A binder for this response regulator transcription factor from Pseudomonadota faces a chemically mixed, largely helical surface. Apolar side chains lie among charged ones and beside a loop with accessible backbone groups. The problem is to cover the apolar parts without stranding polar groups that would otherwise bond to water.

Target sequence: MNNTRPVIPTVHTVLVIDDIPANFDVAVEHLEARGYRVVIAQDGEEGFQRAVFVQPDLILLDVMLPGQDGFEICRRLKADAKTSGIPVIFMTALSEENDKLAGFKAGGIDYVTKPLCISEVIARVDTHIKLHSMQKQQLTVVKMHT

The starting design, a 70-residue minibinder that meets the target through its first and third helices: SPREELAAPRREMLAQQRPLVEVLLEQVPDFGEDGEEYRREMLEALARDDITAAMDAVYRYFEAEDEENQ

The two are predicted to dock like this:
Amino acid sequence: MNNTRPVIPTVHTVLVIDDIPANFDVAVEHLEARGYRVVIAQDGEEGFQRAVFVQPDLILLDVMLPGQDGFEICRRLKADAKTSGIPVIFMTALSEENDKLAGFKAGGIDYVTKPLCISEVIARVDTHIKLHSMQKQQLTVVKMHT
Amino acid sequence: SPREELAAPRREMLAQQRPLVEVLLEQVPDFGEDGEEYRREMLEALARDDITAAMDAVYRYFEAEDEENQ
Repeated sequence: MNNTRPVIPTVHTVLVIDDIPANFDVAVEHLEARGYRVVIAQDGEEGFQRAVFVQPDLILLDVMLPGQDGFEICRRLKADAKTSGIPVIFMTALSEENDKLAGFKAGGIDYVTKPLCISEVIARVDTHIKLHSMQKQQLTVVKMHT
Repeated sequence: SPREELAAPRREMLAQQRPLVEVLLEQVPDFGEDGEEYRREMLEALARDDITAAMDAVYRYFEAEDEENQ
């Protein structure tokens, strides 16, 4: 009877919502090399459906999507209970203070500027996934004691 | 009014980040010899309510930890 299953390491998933492969191909390669599963969506509707289905640990979201503004996509993600808990990092060419503040109004937890610096992308993805995981573990412990 | 509109959303985002820094400080019992300076930076930044500086220290801590593990 072969009922014993091997321990499967937790694989964290990053969803990238961006319609131009040249913007993210190198970042995806590096994320995959660090052991992340990377899922790609090329527009906001595909992005939303993949977020619901895949339940990624973090979303990288391009502000400039065809026909849709990425801040609007983020507001939709945060308004839906199935996806509201997923941290969102914006990928933006907008470096002005007002544009950074618009991203925060949409519910993003952070941003990276294009052209992407790979080390910065990795650091922010790693950090926010770790911090989000730690926060969820803390909430789980509280529920067990109440 | 436009200044108030911009200031409030930034303050709200930073307030969302503060608990993340606190969770890290609570759940990591030993930052190690190389990490202790970053832990001190995080605590000092939180004490003066400078969440941007606290998060910068968090990023640098994890970057340094990753380099040490290579």

Every structure and binding outcome here is a computational prediction, not a measurement. Substitutions are always in the binder, and each mutant is made from the best design so far.

## Mutant 1

Relative to the starting design, Q to H at position 17, V to R at 23, E to Q at 63 and D to V at 66 together seem, in the prediction, to leave complex formation unaffected. The start is retained.

H17 keeps the hydrogen bond to the backbone of target I109 and adds packing against it and F104. However, R23 loses touch with target M134, Q63 only grazes A123, and V66 trades a salt bridge to R34 for packing. Gains and losses may cancel.

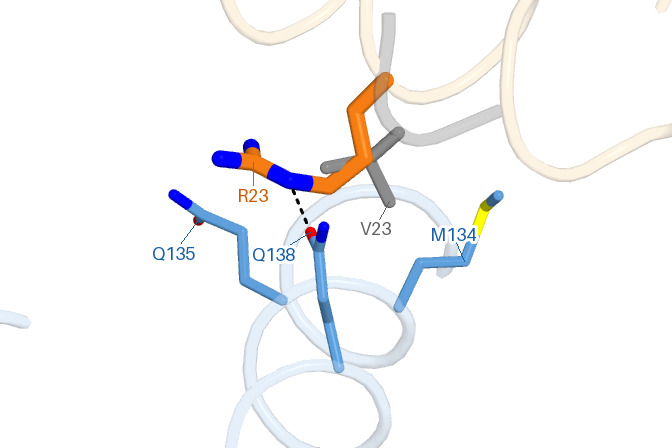
V to R at position 23 near target M134, Q135 and Q138, with the old side chain gray, the new one orange and target residues blue. Only one of the repeated predictions is pictured each time, with dashes for its possible hydrogen bonds; the description keeps to bonds found in a majority of the models.

## Mutant 2

The mutant with L to I at position 20 is predicted to bind worse and is dropped.

L20, in the first helix, lies against target I109, L131 and Q135. With isoleucine, no reliable binding arrangement emerges. The two side chains are isomers, so shape probably matters: isoleucine branches next to the backbone and may fit poorly where leucine fits well.

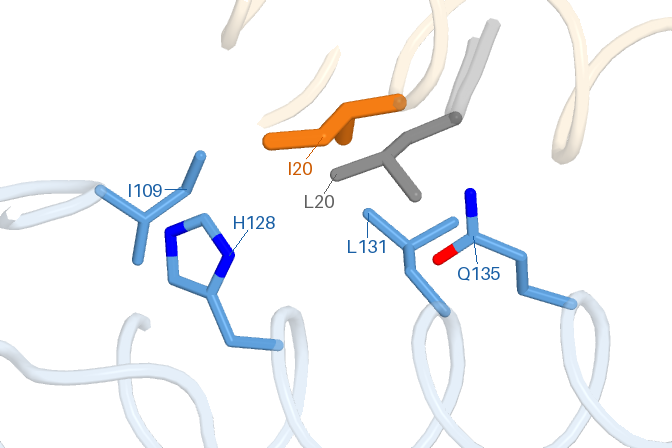
L to I at position 20, with target I109, H128, L131 and Q135.

## Mutant 3

Should L to Y at position 24 be made, recognition of the target is expected to deteriorate, so leucine stays.

One helical turn beyond L20, L24 rests on target L131 and M134. The mutant has no dependable placement. A rigid ring tipped with a hydroxyl may suit this apolar patch less well than a compact aliphatic group.

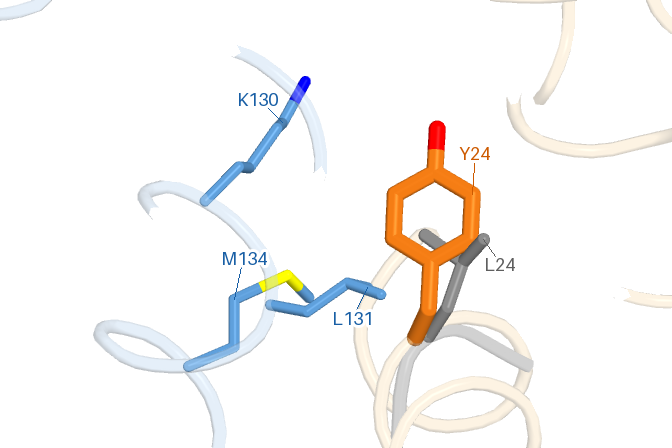
L to Y at position 24, with target K130, L131 and M134.

## Mutant 4

Combining E to Q at position 5, E to Y at 26, V to F at 28 and V to L at 58 gives a weaker predicted binder, which is set aside.

Of the original residues, only E26 makes a definite contact, a hydrogen bond to target Q138. The loop residue V28 and third-helix V58 merely brush the target. Losing that bond or adding bulk could hurt, but the modelled complex is too uncertain to tell.

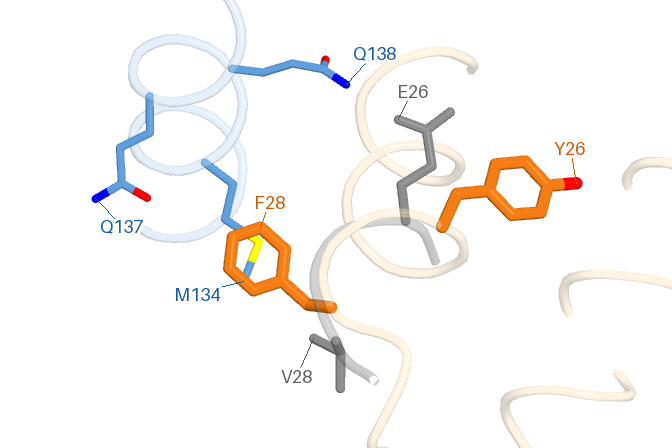
V to F at position 28 and E to Y at 26, laid onto the earlier design's pose, with target M134, Q137 and Q138.

## Mutant 5

With L to V at position 20, L to Y at 24, Q to R at 27 and F to R at 62 in place, predicted binding is far weaker than for the best design so far, which stands.

The original residues cover target L131, M134 and their neighbours from both helices, with F62 against T127 and K130. No credible pose remains. Disturbing both leucines while bringing a positive charge toward K130 plausibly compounds the damage.

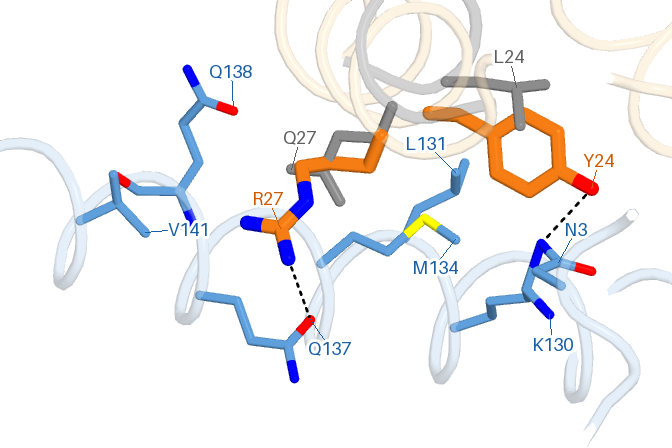
Q to R at position 27 and L to Y at 24, with target residues including K130, L131, M134 and Q138.

## Mutant 6

The mutant with E to R at position 5, Q to I at 17, V to Y at 23 and E to D at 26 is likely, by prediction, to bind less avidly. It is not kept.

Its placement is uncertain. Isoleucine cannot reproduce the side-chain hydrogen bond from Q17 to target I109, aspartate may fall short of Q138, and tyrosine may crowd M134 and Q135. Any of these could contribute.

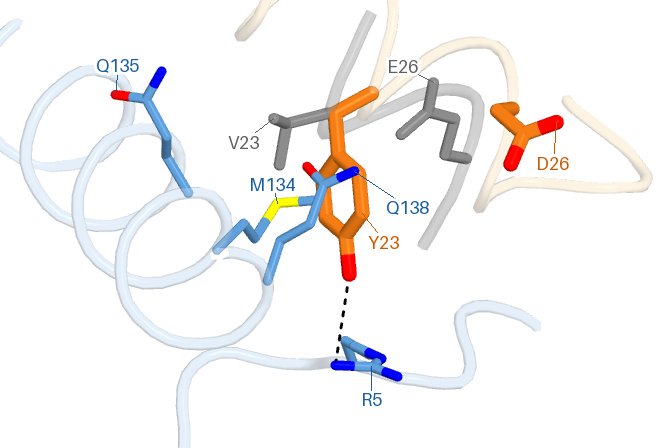
V to Y at position 23 and E to D at 26, with target R5, M134, Q135 and Q138.

## Mutant 7

Together, Q to H at position 17, P to R at 19, M to F at 55 and D to H at 66 seem to favor complex formation in the model. This becomes the best design so far.

M55 only grazed the target, whereas F55 packs against its T127, H128 and L131. H17 preserves the backbone bond to target I109, and H66 replaces the salt bridge to R34 with a hydrogen bond and packing. R19 makes little contact, though it removes a proline from a helix. Fuller packing is a plausible explanation, but no substitution can take sole credit.

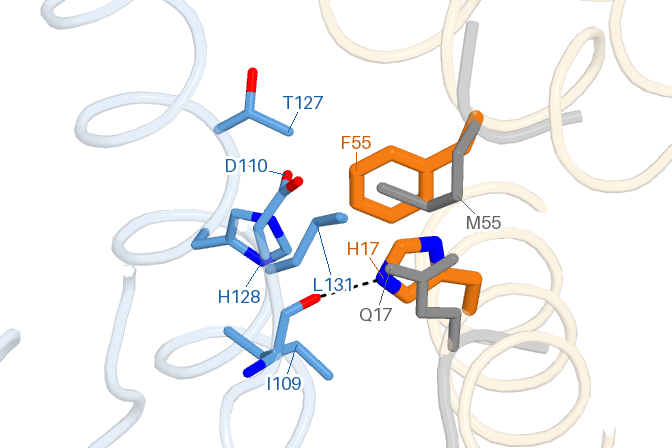
M to F at position 55 and Q to H at 17, with target I109, D110, T127, H128 and L131.

## Mutant 8

The mutant with Q to R at position 16 is predicted to bind better and is carried forward.

Q16 simply leans on target I109. Arginine keeps that contact and adds hydrogen bonds to the backbone of target F104 and G108. Its long stem and hydrogen-donating tip appear well matched to carbonyl groups where a helix gives way to a loop.

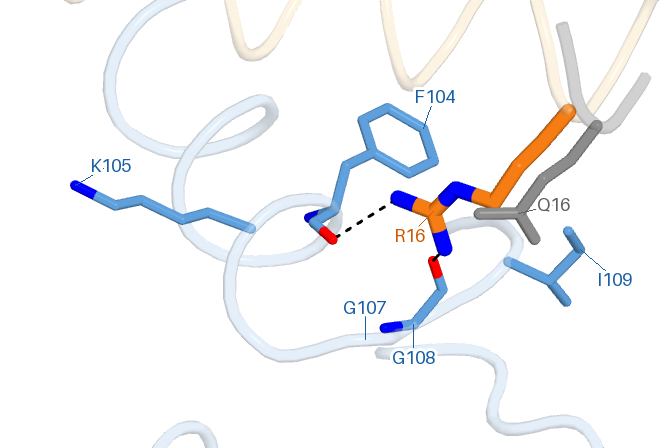
Q to R at position 16, with target F104, K105, G107, G108 and I109.

## Mutant 9

Should R to K at position 10, L to K at 20, Y to M at 59 and F to A at 62 be made, predicted recognition deteriorates sharply. None is adopted.

No trustworthy pose is found. Lysine might preserve the salt bridge from R10 to target E97, but at position 20 it brings charge to an apolar patch. The third helix also loses both rings lying on target T127, along with the hydrogen bonds from Y59 to D110, R124 and H128.

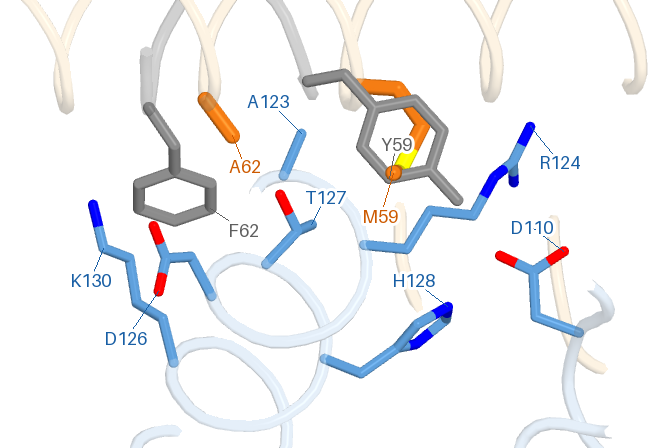
Y to M at position 59 and F to A at 62, with target residues including D110, R124, T127, H128 and K130.

## Mutant 10

As a variant of the best design so far, M to V at position 13 is a much weaker predicted binder and is discarded.

M13 extends from the first helix onto target L101 and F104. With valine, the complex cannot be placed with confidence. Valine is apolar too, which suggests that the site needs methionine's reach and flexibility as well.

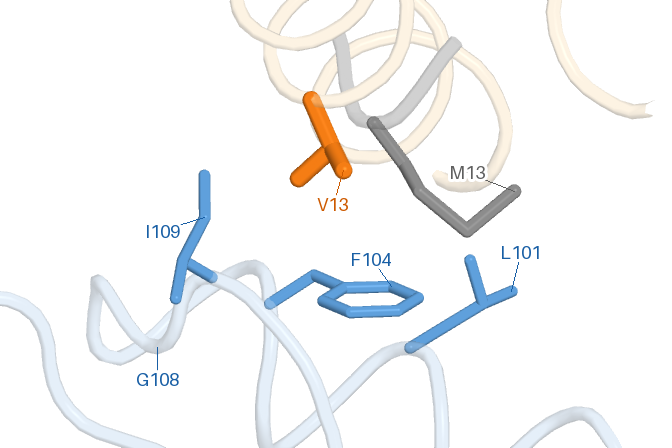
M to V at position 13, with target L101, F104, G108 and I109.

## Mutant 11

With R to E at position 19, L to Y at 20, L to G at 24 and Y to V at 59 in place, computed binding is far weaker. The best design so far is unchanged.

R19 by now bonds to target Q138, and its charge is reversed. Tyrosine may crowd target I109 and L131, glycine leaves nothing to cover M134, and valine cannot make the polar contacts of Y59. With no reliable pose, these effects cannot be separated.

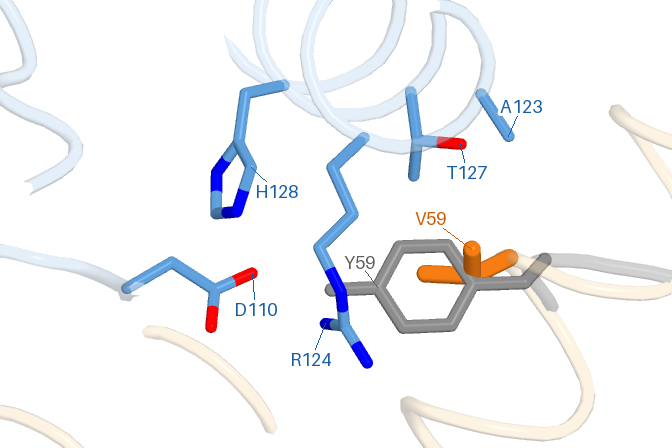
Y to V at position 59, with target D110, A123, R124, T127 and H128.

## Mutant 12

The mutant with E to I at position 26, F to Y at 55, Y to N at 59 and E to K at 63 is expected to bind far less avidly and is left behind.

Its position on the target is unresolved. Lysine removes the likely repulsion between E63 and target D126, but also the salt bridge E63 now makes with R34. The bond from E26 to target Q138 is forfeited, and both rings beside T127 and H128 are altered.

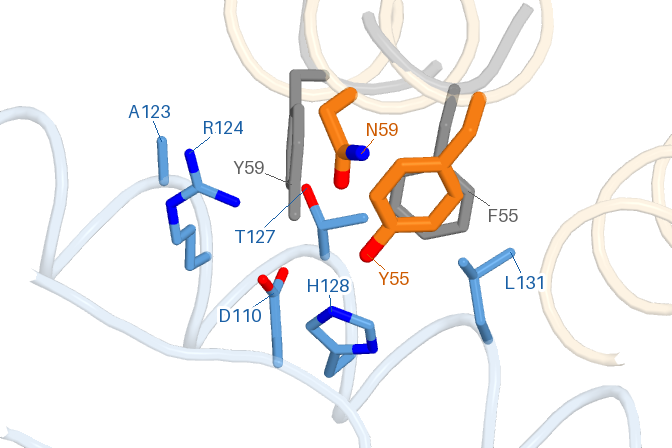
Y to N at position 59 and F to Y at 55, laid onto the earlier design's pose, with target residues including D110, R124, H128 and L131.

## Mutant 13

Relative to the best design so far, P to I at position 9, Q to M at 27, E to L at 63 and H to Y at 66 are predicted to favor complex formation strongly. All are carried forward.

Where proline hardly met target L101, I9 packs on it and K105. M27 extends its contact from target M134 to Q137 and Q138. L63 gives up the salt bridge to target R34, escapes the like charge of D126 and covers S119 and A123, while Y66 spreads across R34, S119 and I122.

Broader packing at both ends of the interface probably outweighs the lost polar contacts, including the bond from Y59 to target D110. The individual shares are unknown.

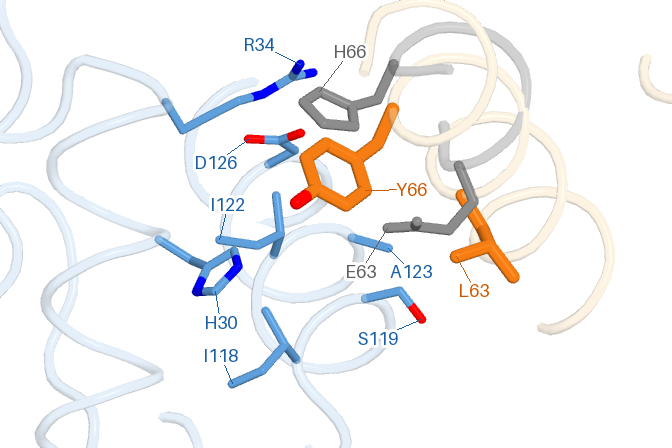
H to Y at position 66 and E to L at 63, with the old binder laid onto the new pose, near target residues including R34, S119, I122 and A123.

## Mutant 14

The mutant with M to R at position 13, V to Q at 23, Y to F at 59 and Y to V at 66 is predicted to bind much worse and is dropped.

No convincing pose survives. Arginine brings charge to target L101 and F104, glutamine replaces an apolar contact with M134, and valine is probably too short to span R34 and I122. The effect of removing the hydroxyl from Y59 cannot be isolated.

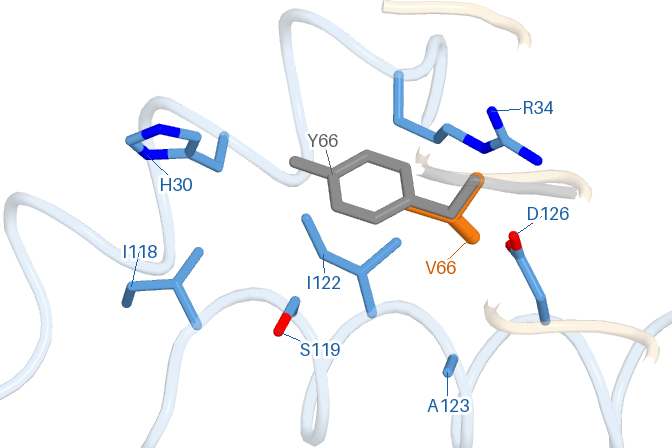
Y to V at position 66, with target residues including R34, S119, I122 and A123.

## Mutant 15

Should F to A at position 62 be made alone, recognition is expected to deteriorate greatly, so phenylalanine stays.

The F62 ring lies across target D126, T127 and K130, whereas alanine just skims A123 and T127. The salt bridge from binder E65 to target R34 also disappears. A broad ring evidently suits this polar stretch, probably by covering the carbon portions of its side chains.

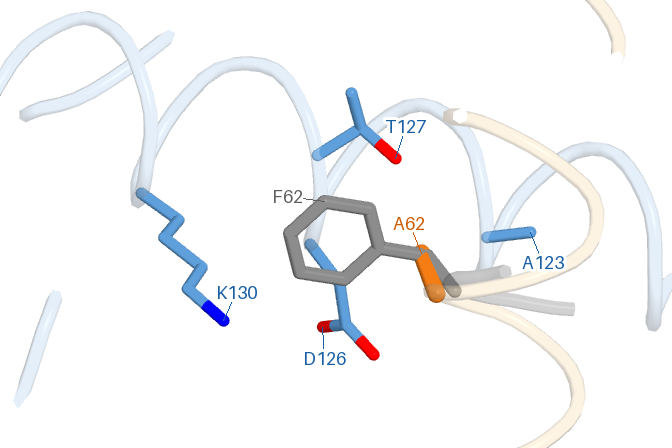
F to A at position 62, with target A123, D126, T127 and K130.

## Mutant 16

As a variant of the best design so far, I to F at position 9 is a much weaker predicted binder and is not retained.

I9 touches both target L101 and K105, but the ring keeps only K105. Distant contacts change too, including loss of the salt bridge from binder E65 to target R34. A poorly fitting ring may unsettle the interface, though the local change hardly explains so large an effect.

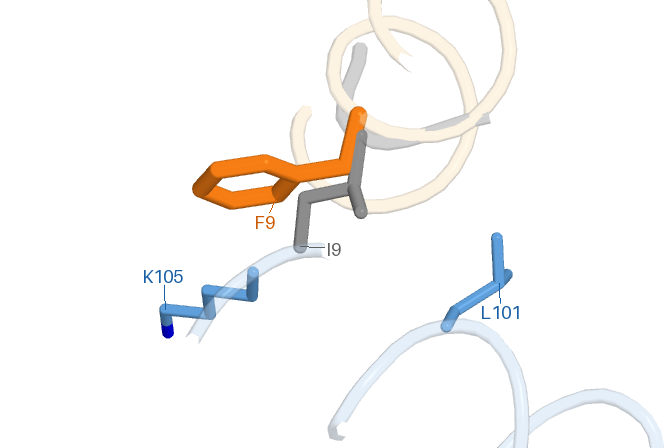
I to F at position 9, with target L101 and K105.

## Mutant 17

With L to P at position 24 in place, modelled binding is far weaker, and the substitution is rejected.

Proline makes no steady contact where leucine covered target L131 and M134. The binder shifts, and its R10 and M13 lose their hold on target L101. Proline probably both removes the packing and distorts the helix, since it lacks a backbone hydrogen to donate.

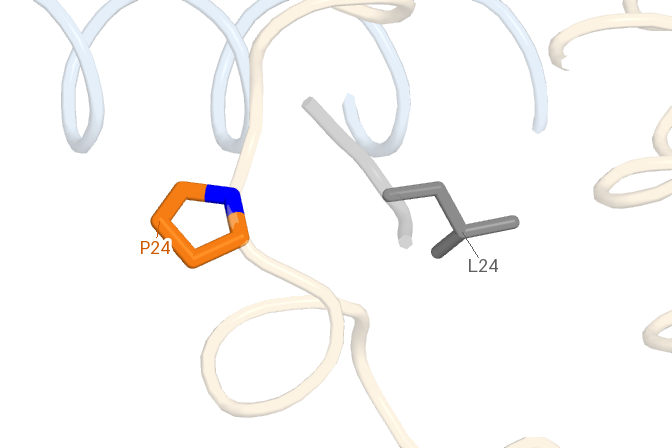
L to P at position 24, with the old binder laid onto the new pose and no target residue close enough to be drawn.

## What the target asks of a binder

The best design overall is mutant 13, which includes the substitutions of mutants 7 and 8. It has a confidently modelled interface and is predicted to bind far better than the start.

Final sequence: SPREELAAIRREMLARHRRLVEVLLEMVPDFGEDGEEYRREMLEALARDDITAAFDAVYRYFLAEYEENQ

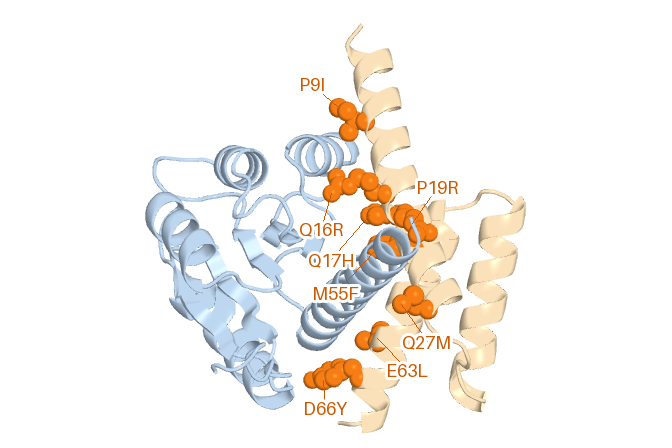
The final complex, with the target pale blue, the binder pale orange and side chains that differ from the start as orange spheres.

Along the first helix, the predictions favor apolar side chains of particular shapes: isoleucine at position 9 and methionine at 13 against target L101, and leucines at 20 and 24 around target L131. They also favor hydrogen-bond donors facing the backbone of the target's G107 to I109 loop, with arginine at 16 and histidine or glutamine at 17.

On the third helix, the clearest predicted need is a broad ring at position 62, over target T127 and K130. F55, Y59, L63 and Y66, like M27 in the first helix, belong to the favored interface, although each was varied only alongside other positions.

The predictions argue against branching near the backbone at 13 or 20, an aromatic ring at 9, tyrosine or proline at 24, and shrinking the side chain at 62.